# Nanobody substitutions against a polymerase beta nucleotidyltransferase domain-containing protein

The target was a bacterial polymerase beta nucleotidyltransferase domain-containing protein.

Target sequence: MKAHLKAELRKLRVSIVYLFGSRAIGRTSRLSDVDIGIVLKKSPYEEDTRALYHSLYEIFTGIYPASKLDIVLLQTAPLSLQYSAIKDGKIIYEEDSKSTADYENRVINQYLDFRPVLDLFDRVTMKRYAKA

Starting nanobody, numbered sequentially: QVQLVESGGGLVQAGGSLRLSCAASGIILSKHLAAWYRQDPGKQRALVARIRPDGTTNYDDSVKGRFTISRDNAKNTVHLQMNSLKPEDTAVYYCNAFDLDLVEKYWGQGTQVTVSS

This is the structural model for those sequences.
Amino acid sequence: MKAHLKAELRKLRVSIVYLFGSRAIGRTSRLSDVDIGIVLKKSPYEEDTRALYHSLYEIFTGIYPASKLDIVLLQTAPLSLQYSAIKDGKIIYEEDSKSTADYENRVINQYLDFRPVLDLFDRVTMKRYAKA
Amino acid sequence: QVQLVESGGGLVQAGGSLRLSCAASGIILSKHLAAWYRQDPGKQRALVARIRPDGTTNYDDSVKGRFTISRDNAKNTVHLQMNSLKPEDTAVYYCNAFDLDLVEKYWGQGTQVTVSS
Repeated sequence: MKAHLKAELRKLRVSIVYLFGSRAIGRTSRLSDVDIGIVLKKSPYEEDTRALYHSLYEIFTGIYPASKLDIVLLQTAPLSLQYSAIKDGKIIYEEDSKSTADYENRVINQYLDFRPVLDLFDRVTMKRYAKA
Repeated sequence: QVQLVESGGGLVQAGGSLRLSCAASGIILSKHLAAWYRQDPGKQRALVARIRPDGTTNYDDSVKGRFTISRDNAKNTVHLQMNSLKPEDTAVYYCNAFDLDLVEKYWGQGTQVTVSS
């Protein structure tokens, strides 16, 4: 990633950028081949989300075709999507090593705490697809 | 049947070095988040260093520049090279592996590191 793009991400107070495919975020849309997951240094609920998304799209359409790009603020997404970004995604920007580990450990520990509920949900979903 | 076995701990003088090793059986470490944690008496285990399947590493700020985590895929081991050791590095060090696909966490039994003045 070029230095001026990293500077723009720092100005926006971005902590981590994940790159992953649409299937990894639970989306099956054929319109997006590039999914960008954003983790902010501060709470995303303290931000003007519309202005932030416009700035992020300006940055990443300089790298990826706009018609194929989808950007998600991971901290506002379901826990399963955040976990998928960690499991299947690639980090293309991080501000610092400790903050990345702290975020990822928090998501992993939360996901472990909810695994019994997630496993039950998966079993119910699989039964709905099973044929008699 | 998953086993993580730590070795390489011991007593060392301040400024010295140790190399911790963790041998895994029953899992393939290169497909896991592999990590070293430490535990001080009466405290929770704290992350020291971590290595992802893609080789990316993360460090606690207190050890950055002094400790290096690495993985030997052929021997199914993960290592912690500990340089410029300080008395405050004294702790029990634990090997940890996390399977992102199965959502399962494994721990070794720990190895004592003691750094004397």

All structures and outcomes described here were predicted computationally, and none was measured experimentally.

## T57I

The first candidate changed T to I at position 57 in CDR2, where threonine grazed target S97. The modelled interface improved, making this the incumbent. Isoleucine only brushed target E94 and S97, but binder R52 gained a hydrogen bond to the target G89 backbone and packing against target E104, while binder D54 settled against target K90. Although binder N58 lost some contacts, the benefit may have come from this adjustment of the loop.

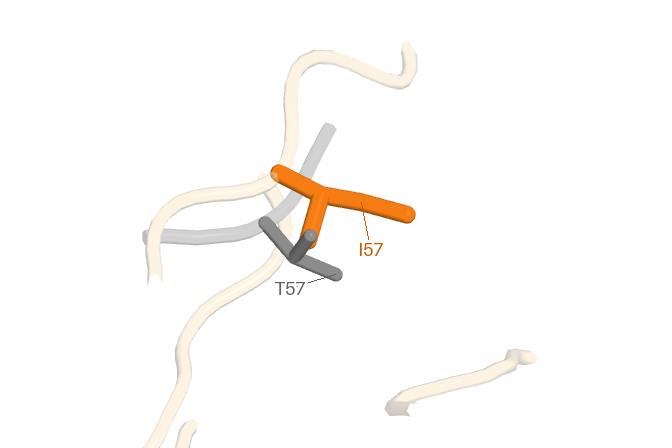
Binder substitution T57I, with the old side chain gray and the new orange; target residues, where drawn, are blue. Throughout, dashed lines are the polar contacts of just the one model drawn; the text goes by what most predictions agree on, which may be fewer bonds.

## R50K, R52F and L100M

This candidate combined R to K at position 50, R to F at position 52 and L to M at position 100. Both arginines had formed salt bridges with target E104, and the leucine lay against target Y83 and K87. It ranked far worse, with no reliable pose. Disturbing the arginine pair was a plausible cause, though no substitution was isolated.

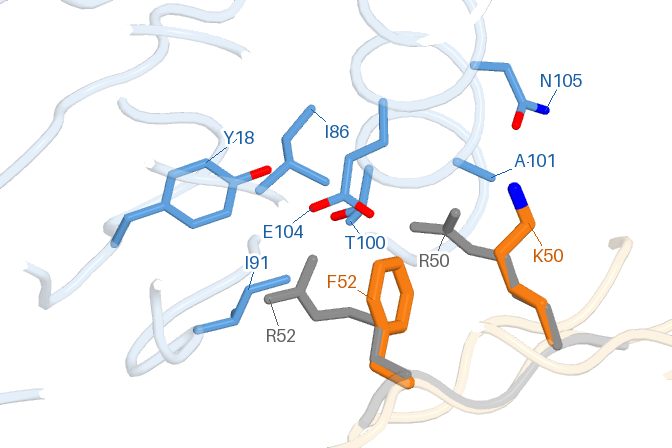
R52F and R50K overlaid on the incumbent's pose, near target I86, I91, A101 and E104.

## R50L

Changing R to L at position 50 replaced a side chain that touched target A101 and paired with target E104. Predicted affinity fell sharply. The binder could not be placed confidently, probably because leucine offered neither the reach nor the charge to engage the glutamate.

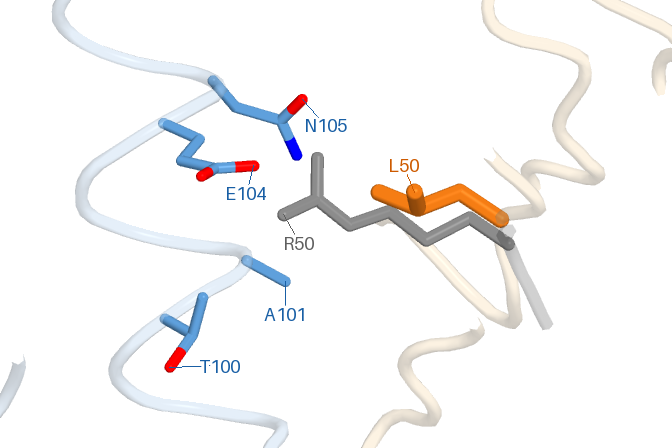
R50L with target T100, A101, E104 and N105.

## E104R

The binder's own E104, in CDR3, had no steady target contact. With E to R at position 104, the candidate ranked about the same and was not retained. Arginine also found no consistent partner, which may explain why the charge reversal was tolerated.

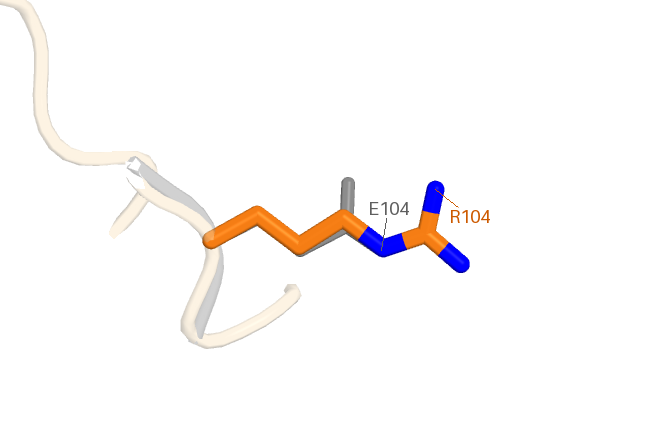
E104R on the binder.

## R52I, D54W and F98R

The substitutions were R to I at position 52, D to W at position 54 and F to R at position 98. Besides its salt bridge, binder R52 had hydrogen-bonded to the target backbone at I86 and G89; binder D54 did so at I91, and binder F98 rested against target Y83, I108 and L112. The modelled interface deteriorated severely, leaving no dependable pose. Lost polar contacts and a charge introduced into a hydrophobic patch could both have contributed.

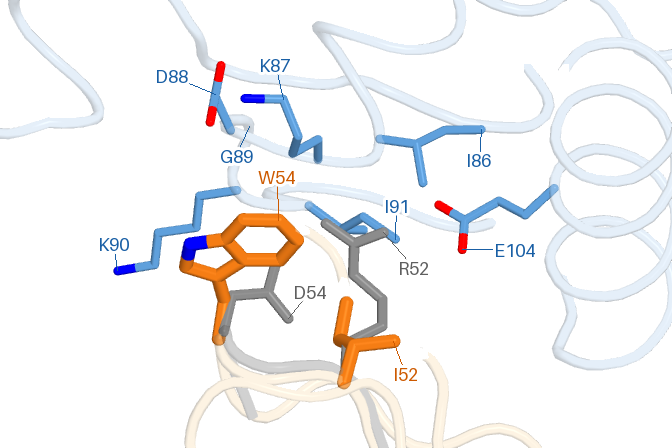
R52I and D54W overlaid on the incumbent's pose, near target I86, G89, K90, I91 and E104.

## R52N, D99I and V103Y

R to N at position 52 accompanied D to I at position 99 and V to Y at position 103. The arginine had bridged to target E104, the aspartate grazed target Y83, and the valine nestled among target Y83, Y111, L112 and R115. The candidate was predicted to bind much more weakly. Its contacts were uncertain, but asparagine may have been too short or tyrosine too bulky.

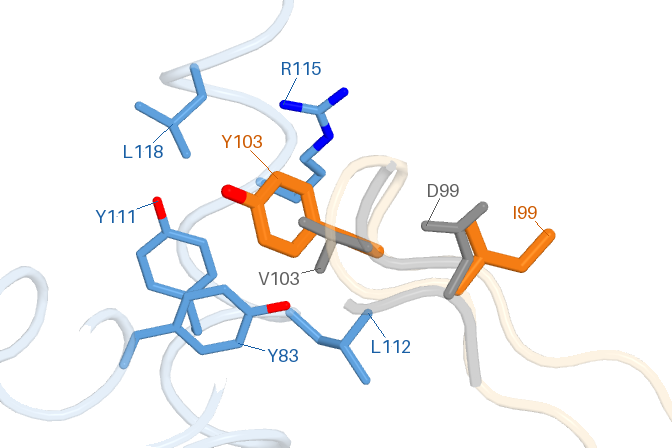
V103Y and D99I overlaid on the incumbent's pose, near target Y83, Y111, L112 and R115.

## D101E

D to E at position 101 lengthened a CDR3 side chain that formed a salt bridge with target K87. Predicted affinity was essentially unchanged, and the incumbent stayed. Glutamate preserved the bridge but approached the like-charged target D88, perhaps cancelling any advantage of its reach.

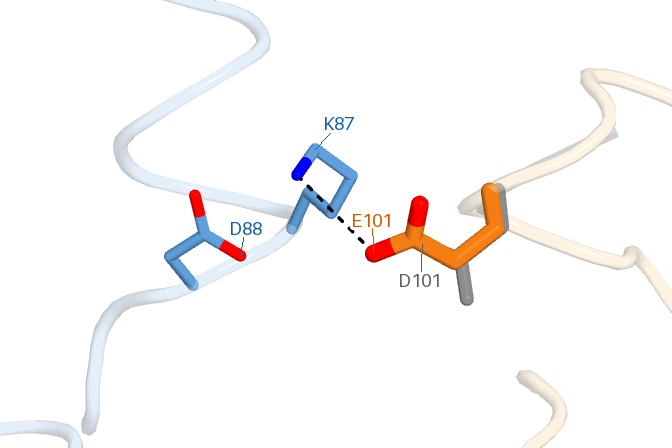
D101E with target K87 and D88.

## F98K

F to K at position 98 replaced the ring lying against target Y83, I108 and L112. The candidate ranked far worse. No convincing pose emerged, suggesting that this largely hydrophobic patch accommodated a flexible, charged side chain poorly.

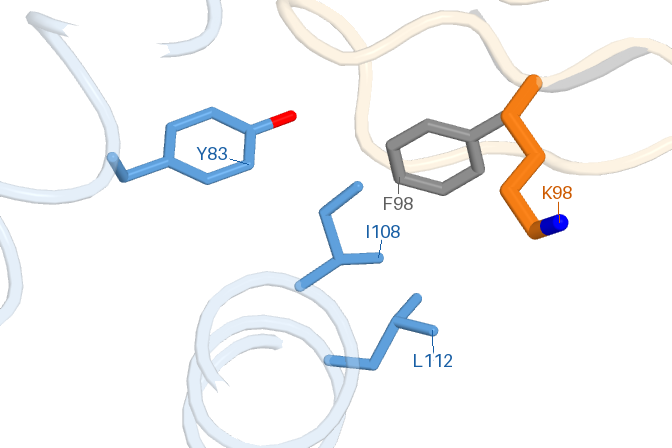
F98K overlaid on the incumbent's pose, near target Y83, I108 and L112.

## L100W

Binder L100 contacted target Y83 and K87. After L to W at position 100, the ranking hardly moved, and leucine was kept. Tryptophan additionally reached target I86 and I108, and binder E104 paired with target R115. Binder R52 and D54 lost packing, however, so losses in CDR2 may have offset gains in CDR3.

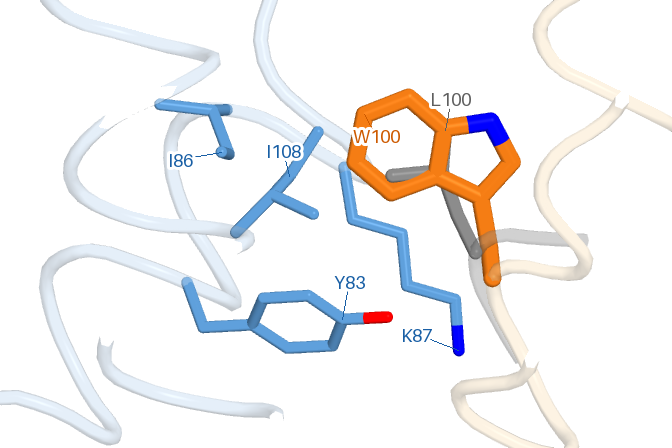
L100W with target Y83, I86, K87 and I108.

## R50F and V103W

This candidate joined R to F at position 50 with V to W at position 103. The arginine had engaged target A101 and E104, and the valine target Y83, Y111, L112 and R115. Predicted affinity fell steeply, and the pose became uncertain. Losing the salt bridge might have sufficed, as with leucine at position 50, so tryptophan's effect remained unknown.

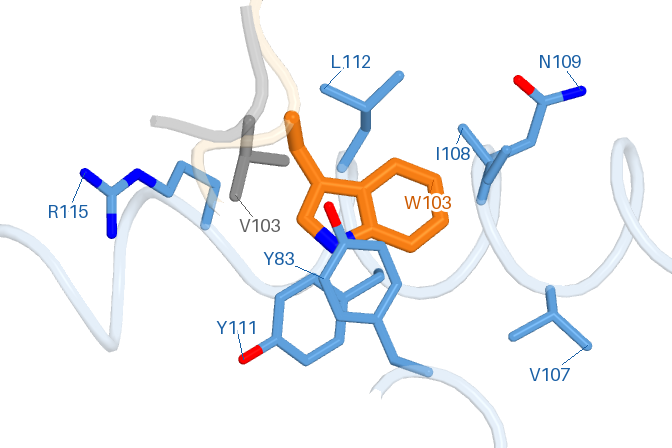
V103W overlaid on the incumbent's pose, near target Y83, Y111, L112 and R115.

## L33I, L100F and K105N

L to I at position 33 in CDR1 came with L to F at position 100 and K to N at position 105. On the target, the first leucine had grazed I108, the second contacted Y83 and K87, and the lysine leaned on L112. The candidate was predicted to bind more tightly, and all three substitutions were carried forward.

Phenylalanine added contacts with target I86 and I108, and binder E104 gained a salt bridge to target R115. Binder I33 and N105 touched the target only lightly. Unlike the tryptophan candidate, this one extended CDR3 packing without sacrificing CDR2 contacts. That may explain the gain, although no single substitution could be credited.

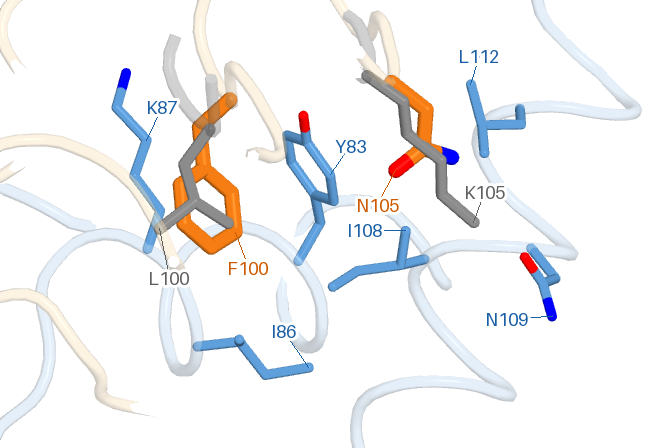
L100F and K105N with target Y83, I86, K87, I108 and L112.

## D99N

D to N at position 99 neutralized a residue that only skimmed target Y83. The modelled interface deteriorated. Asparagine made the same marginal contact, while binder R52 and D54 lost packing and binder N58 and N105 gained some. The local contacts did not explain the result.

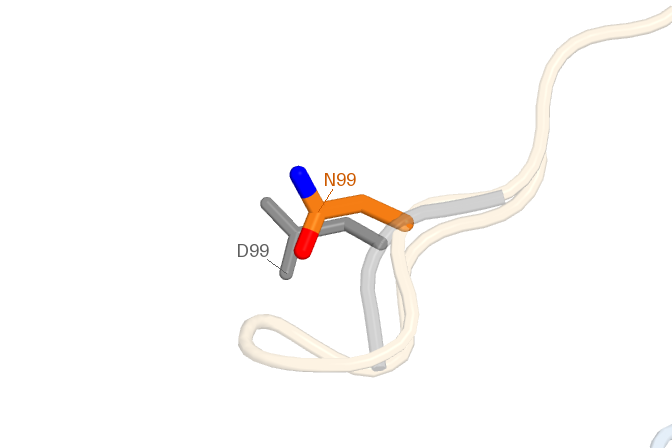
D99N on the binder.

## R50L

R to L at position 50 was tried on the updated incumbent, where arginine still contacted target A101 and E104. The candidate again ranked far worse and lacked a credible pose. The added CDR3 packing apparently could not compensate for losing this arginine.

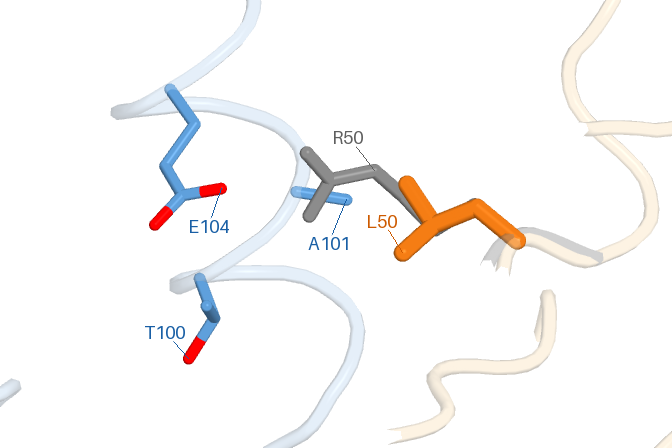
R50L overlaid on the incumbent's pose, near target T100, A101 and E104.

## R52K

R to K at position 52 exchanged one positive side chain for another. Arginine had paired with target E104, lain against target I91 and hydrogen-bonded to the target backbone at I86 and G89. Predicted affinity fell. Lysine kept only the salt bridge, and binder D54 lost its contacts with target K90 and I91, despite some new packing elsewhere. Arginine's branched guanidinium group probably supported a network that a single amine could not.

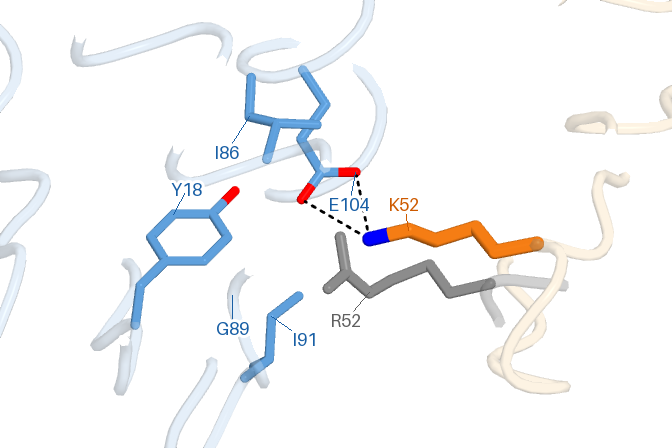
R52K with target Y18, I86, G89, I91 and E104.

## E104A

E to A at position 104 shortened the binder glutamate that now paired with target R115. The candidate ranked level with the incumbent and was not adopted. Alanine made no steady contact, implying that this salt bridge contributed little.

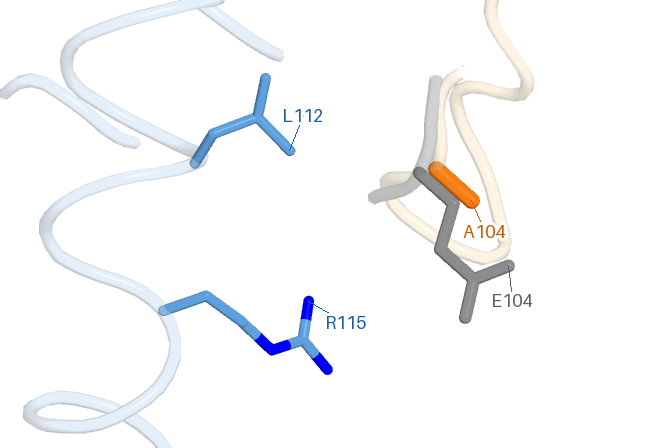
Binder E104A with target L112 and R115.

## R52W

R to W at position 52 placed an aromatic ring where arginine had engaged target I86, G89, I91 and E104. Much weaker binding was predicted, with no trustworthy pose. Tryptophan lacked even the charge that lysine had preserved, which, together with its bulk, may account for the larger penalty.

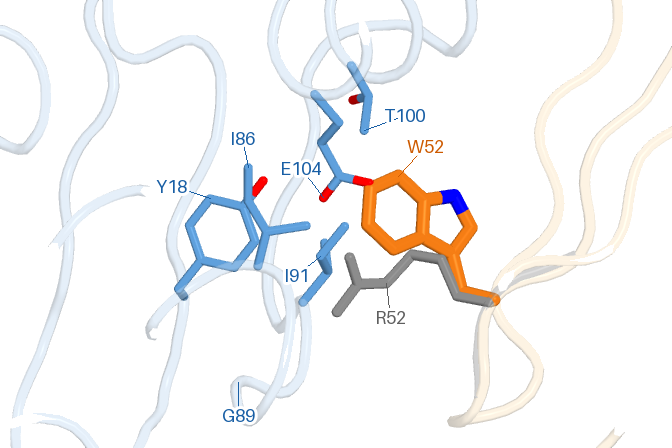
R52W overlaid on the incumbent's pose, near target I86, G89, I91 and E104.

## P53A and F98Y

P to A at position 53 was paired with F to Y at position 98. Proline had no steady target contact, whereas phenylalanine sat against target Y83, I108 and L112. Predicted affinity rose, and both substitutions entered the incumbent. Tyrosine kept the ring's packing and added a hydrogen bond to target Y83, while alanine found no partner. The new bond offered a plausible explanation, but an effect of alanine on CDR2 flexibility could not be excluded.

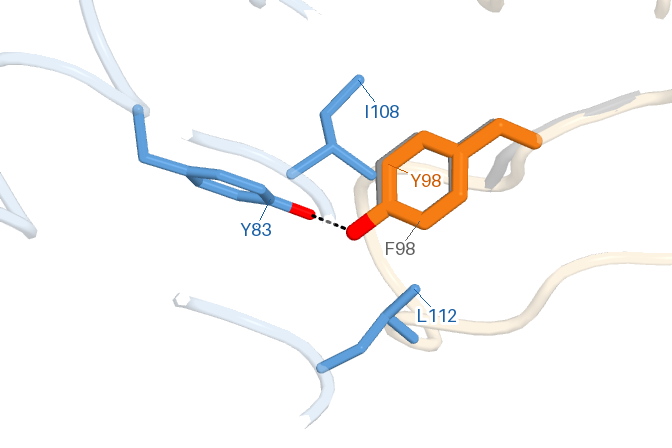
F98Y with target Y83, I108 and L112.

## D54N

D to N at position 54 altered a residue that rested against target K90 and hydrogen-bonded to the target I91 backbone. The modelled interface deteriorated greatly, and no pose was well supported. Because the two side chains are similar in size, the carboxylate probably mattered, perhaps as a hydrogen-bond acceptor or through attraction to target K90.

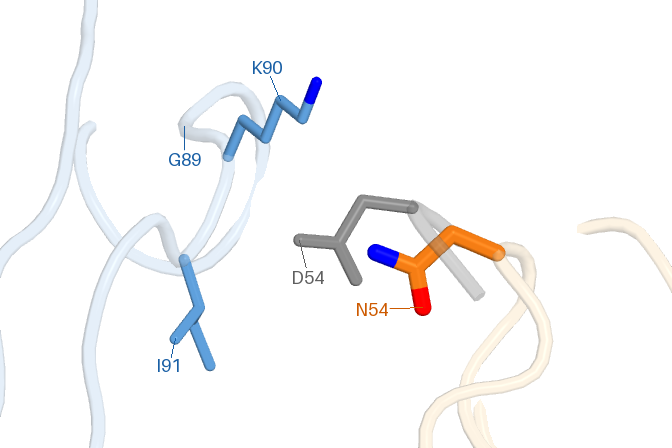
D54N with target G89, K90 and I91.

## Final design and target preferences

The best design ranked far better than the start and had a confidently predicted interface. Its new residues were I33, A53, I57, Y98, F100 and N105.

Final sequence: QVQLVESGGGLVQAGGSLRLSCAASGIILSKHIAAWYRQDPGKQRALVARIRADGTINYDDSVKGRFTISRDNAKNTVHLQMNSLKPEDTAVYYCNAYDFDLVENYWGQGTQVTVSS

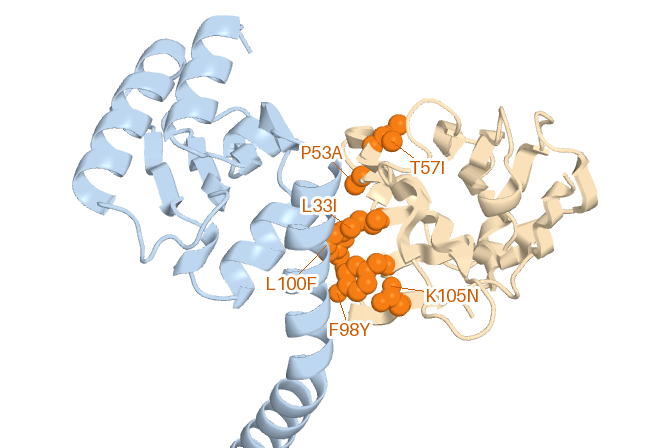
The final complex, with the target pale blue, the binder pale orange and side chains differing from the start as orange spheres.

In CDR2, the predictions favored a specific polar network: binder R50 and R52 both paired with target E104, while binder R52 and D54 hydrogen-bonded to the target backbone. Every candidate that altered these three residues ranked worse, even when the substitution was conservative.

In CDR3, they favored aromatic rings at binder positions 98 and 100 against target Y83, I86, I108 and L112, although tryptophan at 100 brought no net gain. Compact binder V103 suited the surface around target Y111 and L112, with larger replacements tested only in combination. Either acidic residue at binder position 101 complemented target K87, and binder position 104 was permissive. The predictions argued against neutralizing binder D54 or D99, placing a positive charge at position 98, or replacing either CDR2 arginine.